A tyrosine, its broad ring carried on a β-strand, is the landmark of the site considered here, on a bacterial DUF4258 domain-containing protein. The binder is a nanobody with three variable loops, CDR1 to CDR3. All structures and outcomes here are computed predictions, and real binding may differ.

Target sequence: MQYRDLIYRIHARQSMFTRSISDECVEHILQHGEAIEDYPHAFPFSAKLLLGRCNERPIHVVAAENRGKQQVIVITAYEPTIDKWEPDMKTRRKHS

Starting nanobody: EVQVVESGGGLVQPGGSLRLSCAASGFPEFFFIARMGWYRQAPGNQHERVAIIYGSGKTDYPDSVKGRFTISRDNAKNTGYLQMNSLKSEDTAVYYCATILNEFSEGELEYWGQGTQVTVSS

The starting design cannot be placed confidently on the target. Each mutant is compared with the parent, the best design so far.

Changing Glu106 to Phe in CDR3 gives a mutant that is superior by the score. A credible complex now emerges, with the ring against target Arg19 and Thr81. An aromatic face can lie along an arginine side chain, which may explain the gain. Phe106 is carried forward.

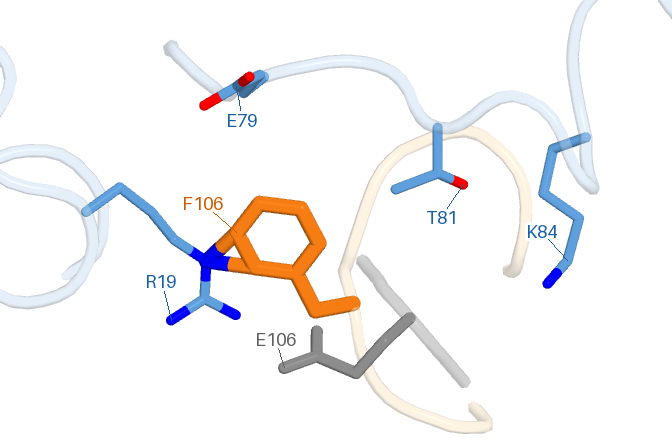
Glu106 to Phe, with the old side chain gray, the new one orange, and target Arg19, Glu79, Thr81 and Lys84 blue. The close-ups each come from a single predicted structure, whose polar contacts are dashed; only those that persist from model to model count as bonds in the text.

Asn102 to Glu, also in CDR3, is inferior by the score. The asparagine only grazes target Lys84. Although a carboxylate might seem a natural partner for lysine, the mutant's placement becomes uncertain, and the contacts do not say why.

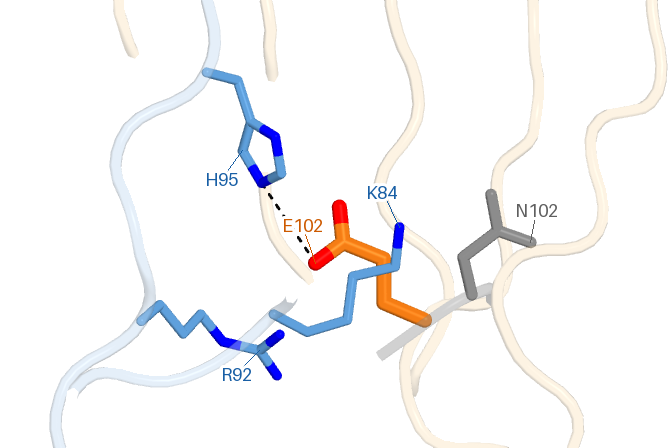
Asn102 to Glu, beside target Lys84, Arg92 and His95.

In CDR1, Arg35 to Asn is far inferior. The arginine lies against target His95 and hydrogen-bonds to it, whereas the mutant has no dependable pose. Asparagine can form hydrogen bonds too, but probably lacks the reach.

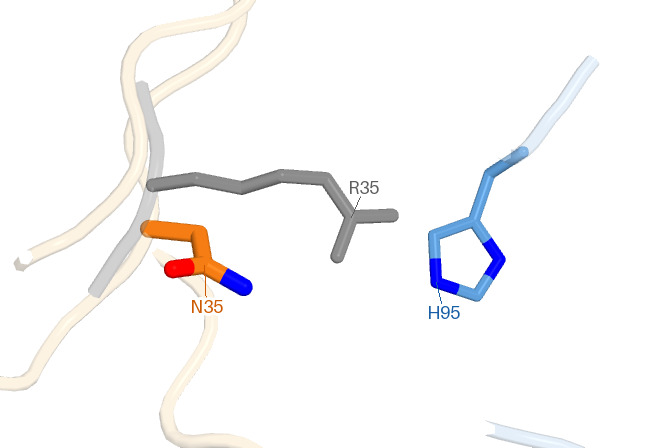
Arg35 to Asn, with target His95.

The score rates Glu103 to Ile, in CDR3, far inferior. The glutamate forms a salt bridge with target Arg92, hydrogen-bonds to His95 and, through its backbone, to Trp85, and rests against Lys84, Trp85 and His95. Isoleucine supplies neither charge nor side-chain hydrogen bonds, a likely reason the complex becomes doubtful.

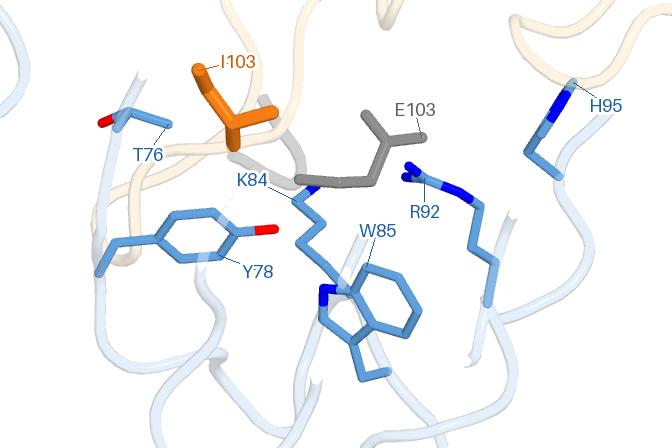
Glu103 to Ile, among target residues including Lys84, Trp85, Arg92 and His95.

Back in CDR1, Arg35 to His proves far inferior. The hydrogen bond and packing with target His95 again give way to an unreliable placement. Histidine, like asparagine, is shorter than arginine and mostly neutral, so length, charge or both may matter.

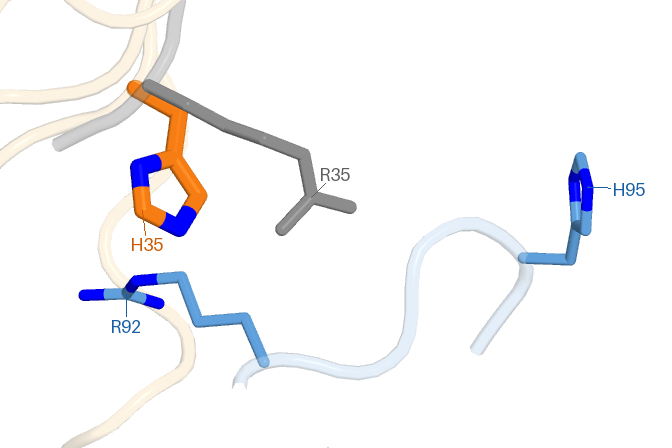
Arg35 to His, near target Arg92 and His95.

With Glu29 to Phe in CDR1, the mutant is far inferior by the score. Glu29 lies alongside target Arg9 and forms a salt bridge with it, while Phe29 yields no convincing complex. This arginine apparently prefers an opposite charge to a ring.

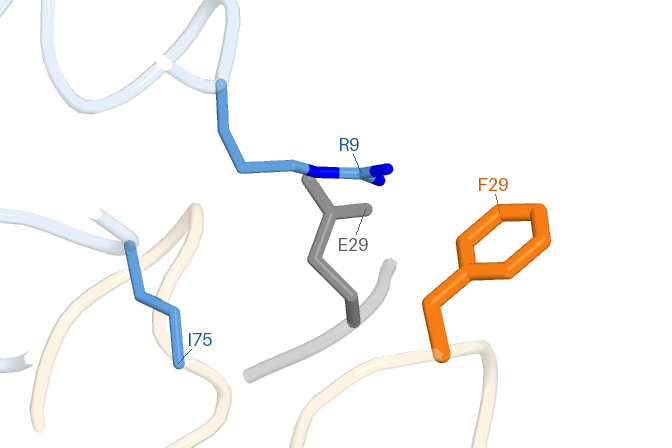
Glu29 to Phe, with target Arg9 and Ile75.

Phe104 to Val in CDR3 is inferior to the parent. The ring contacts target Tyr78 and Arg92, and without it the binder's position is uncertain. Valine remains hydrophobic but is probably too small to span those neighbours.

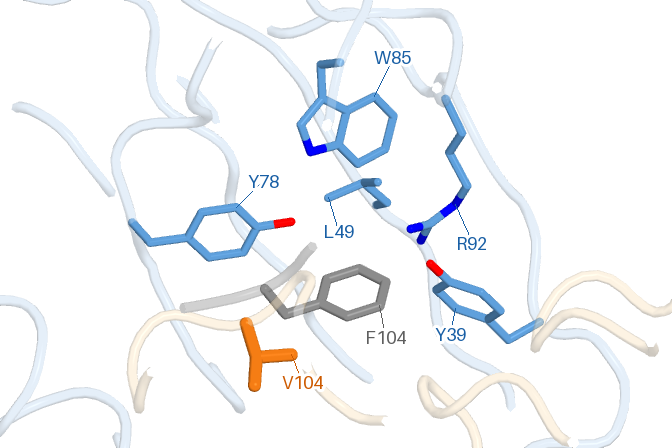
Phe104 to Val, amid target residues including Tyr39, Tyr78 and Arg92.

The CDR1 substitution Phe32 to Ile comes out inferior. Phe32 covers a largely nonpolar patch formed by target Tyr39, Ala42, Ala47 and Val62, while the mutant finds no clear placement. The patch seems to suit a broad, flat ring better than a branched chain.

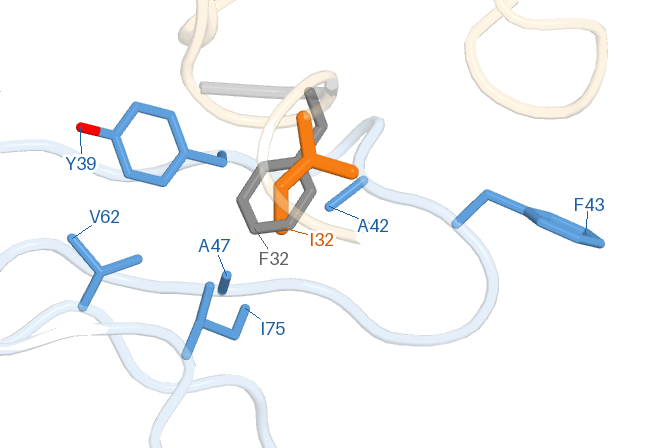
Phe32 to Ile, facing target residues including Tyr39, Ala42, Ala47 and Val62.

Phe106 to Leu in CDR3 is far inferior by the score. The complex in which the ring meets target Arg19 and Thr81 is no longer predicted with confidence. Since neither glutamate nor leucine supports it, aromatic shape appears to count beyond simple hydrophobicity.

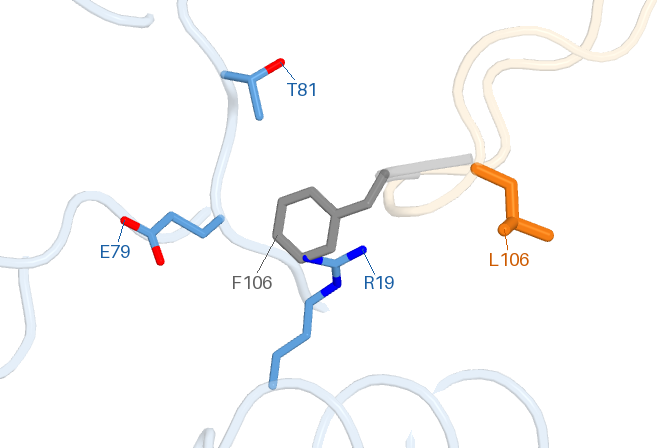
Phe106 to Leu, beside target Arg19, Glu79 and Thr81.

In CDR2, Gly55 to Ala is superior. Glycine hardly reaches target Tyr39, the landmark tyrosine, whereas alanine settles against it, presumably through its added methyl group. Elsewhere, binder Ser56 gains contact with Tyr39, binder Phe30 trades target His11 for Pro44, and binder Asn102 makes a backbone hydrogen bond to target Lys84. Binder Phe32 and Ile33 lose touch with target Val62 and Tyr39, respectively. Ala55 joins Phe106 in the parent.

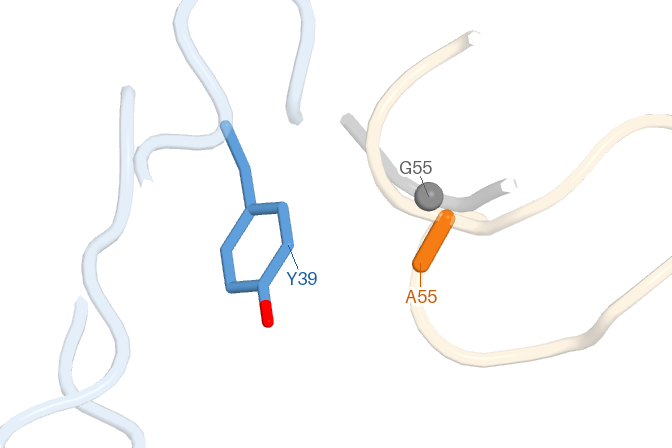
Gly55 to Ala, with target Tyr39.

Combining Tyr54 to Arg in CDR2 with Glu103 to Asp in CDR3 makes a mutant superior by the score. Tyr54 only brushes target His95, while Arg54 sits near target Arg92, a potentially repulsive pairing. The shorter Asp103 exchanges the salt bridge to Arg92 for packing and a backbone hydrogen bond, and binder Phe104 leaves target Tyr78. These contacts do not readily explain the gain, and neither substitution can be credited alone. Both are kept.

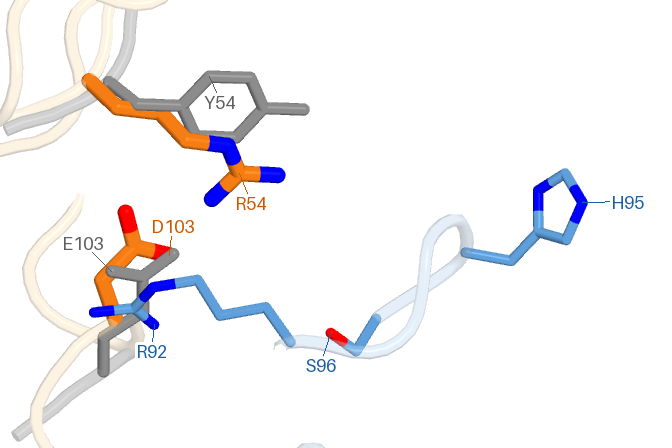
Tyr54 to Arg and Glu103 to Asp, near target Arg92, His95 and Ser96.

Ser105 to Gly in CDR3 is superior to that parent. Serine's contact with target Tyr78 gives way to a backbone hydrogen bond to Arg19, on a target helix. Binder Asp103 swaps its backbone bond to target Arg92 for a salt bridge, while binder Phe104 regains target Tyr78 and adds a backbone hydrogen bond to Thr76. Glycine's flexibility may let the loop seat better, and Gly105 is retained.

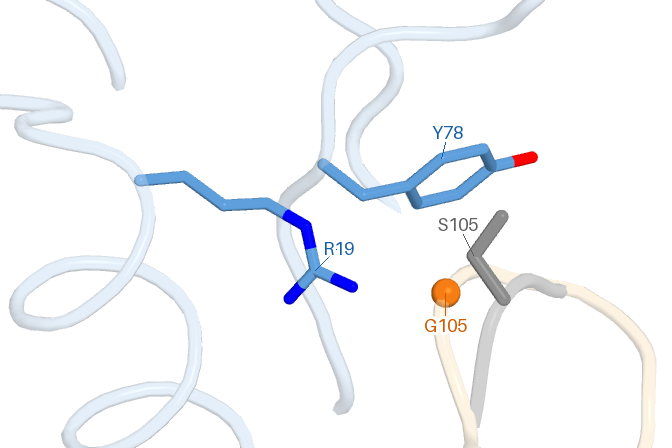
Ser105 to Gly, with target Arg19 and Tyr78.

Together, Phe30 to Tyr in CDR1 and Arg54 to Lys in CDR2 are far inferior. Tyr30 preserves the ring's contacts with target Arg9, Pro44 and Ile75 and adds Ile73. In the current parent, Arg54 hydrogen-bonds to the backbone of target Ser96, but lysine finds no lasting partner, and binder Asp103 loses its salt bridge. The losses suggest position 54, although this mutant alone cannot separate the substitutions.

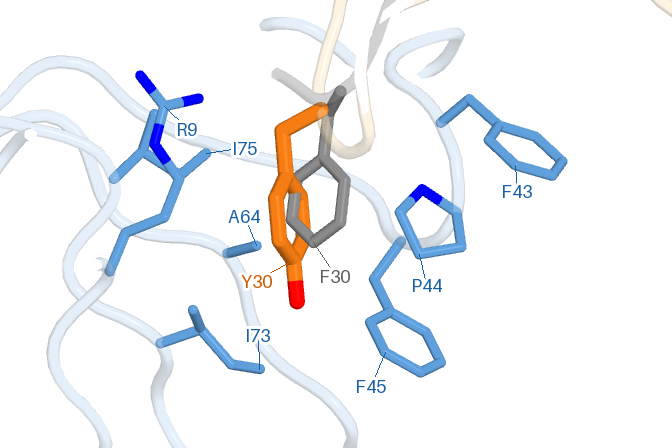
The Phe30 to Tyr substitution, among target residues including Arg9, Pro44, Ile73 and Ile75.

By the score, Phe32 to Val in CDR1 is far inferior. The ring here spans target Tyr39, Ala42, Ala47 and Ile75, whereas valine merely skims Ile75. The binder shifts, losing the hydrogen bonds made by its Arg54 and Asn102 and the packing of its Ser56. As with isoleucine, a smaller branched chain seems unable to fill the patch.

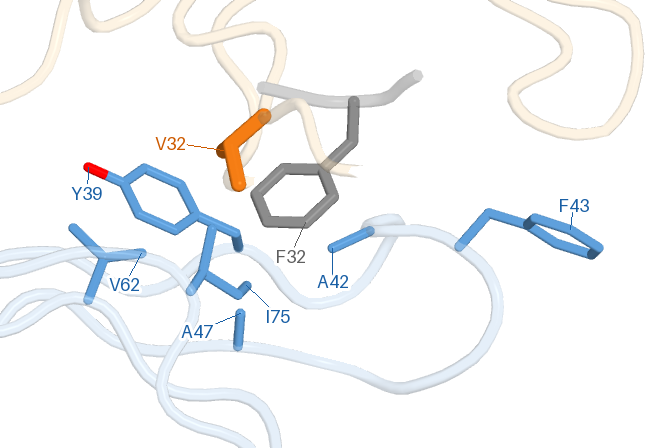
Phe32 to Val, facing target residues including Tyr39, Ala42, Ala47 and Ile75.

On its own, Phe30 to Tyr is about level with the parent, which stays unchanged. Either ring lies against target Arg9, Pro44 and Ile75, so the hydroxyl seems to matter little. The earlier double mutant's decline therefore probably comes from Lys54, alone or in combination with Tyr30.

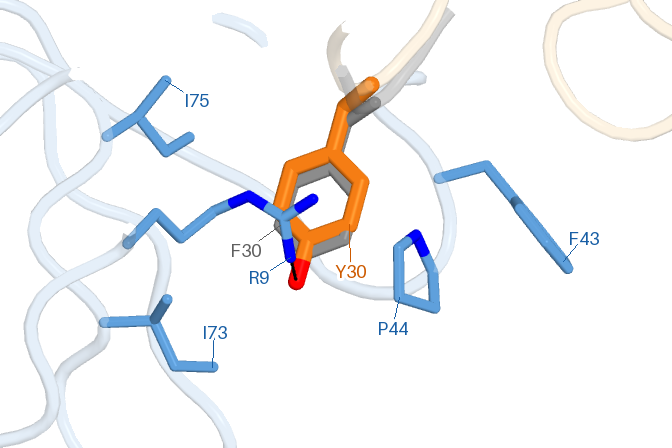
Phe30 to Tyr, beside target Arg9, Phe43, Pro44, Ile73 and Ile75.

Arg54 to Leu in CDR2 is far inferior by the score. Leucine cannot replace the hydrogen bond to target Ser96 and makes no persistent contact. The binder moves: its Phe30 reaches target Ala64, and its Phe31 meets target Phe43 through packing and a backbone hydrogen bond. Meanwhile, binder Phe32 loses target Ala47 and Ile75, and binder Ala55 loses Tyr39. Taken with the lysine result, this suggests that arginine's long reach and guanidinium group help hold the pose.

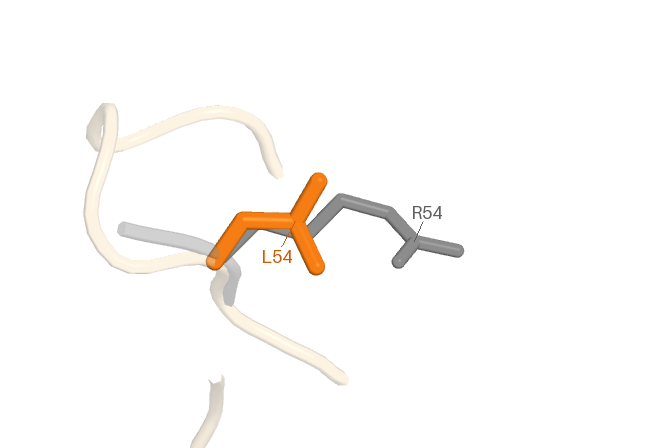
Arg54 to Leu, with the old binder overlaid on the new pose and no target residue near enough to draw.

The best design overall carries Tyr54 to Arg, Gly55 to Ala, Glu103 to Asp, Ser105 to Gly and Glu106 to Phe. It is far superior to the start by the score, and its interface is confidently predicted.

Final sequence: EVQVVESGGGLVQPGGSLRLSCAASGFPEFFFIARMGWYRQAPGNQHERVAIIRASGKTDYPDSVKGRFTISRDNAKNTGYLQMNSLKSEDTAVYYCATILNDFGFGELEYWGQGTQVTVSS

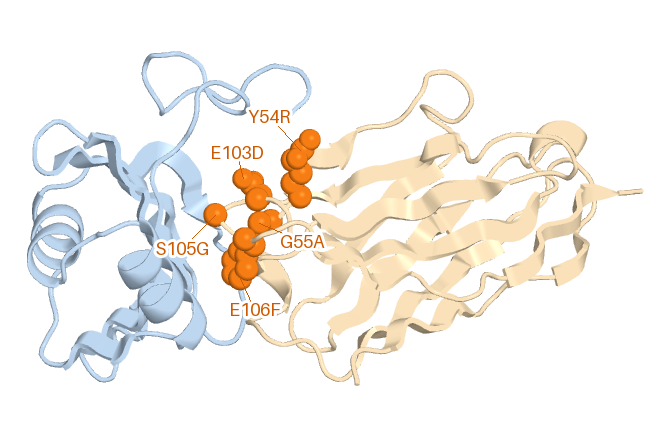
The final complex, with the target pale blue, the binder pale orange, and side chains that differ from the start as orange spheres.

Against this target, the predictions favor aromatic rings supported by well-placed charges. Binder Phe32 covers the target patch around Tyr39 and Ala47, and binder Phe104 meets target Tyr39, Val62 and Tyr78. Binder Phe106 ends up against target His11 and Thr76, while position 30 accepts Phe or Tyr. Acidic side chains at binder positions 29 and 103 pair with target Arg9 and Arg92. Arginine is favored at 54, reaching the backbone of target Ser96, and at 35, although its early contact with target His95 is absent from the final interface.

Small residues complete the modelled fit: alanine at binder position 55 rests on target Tyr39, and glycine at 105 makes a backbone bond to target Arg19. The predictions argue against trading the rings at 32, 104 or 106 for aliphatic chains, replacing either acid with a hydrophobic residue, shortening either arginine, or putting glutamate in place of Asn102.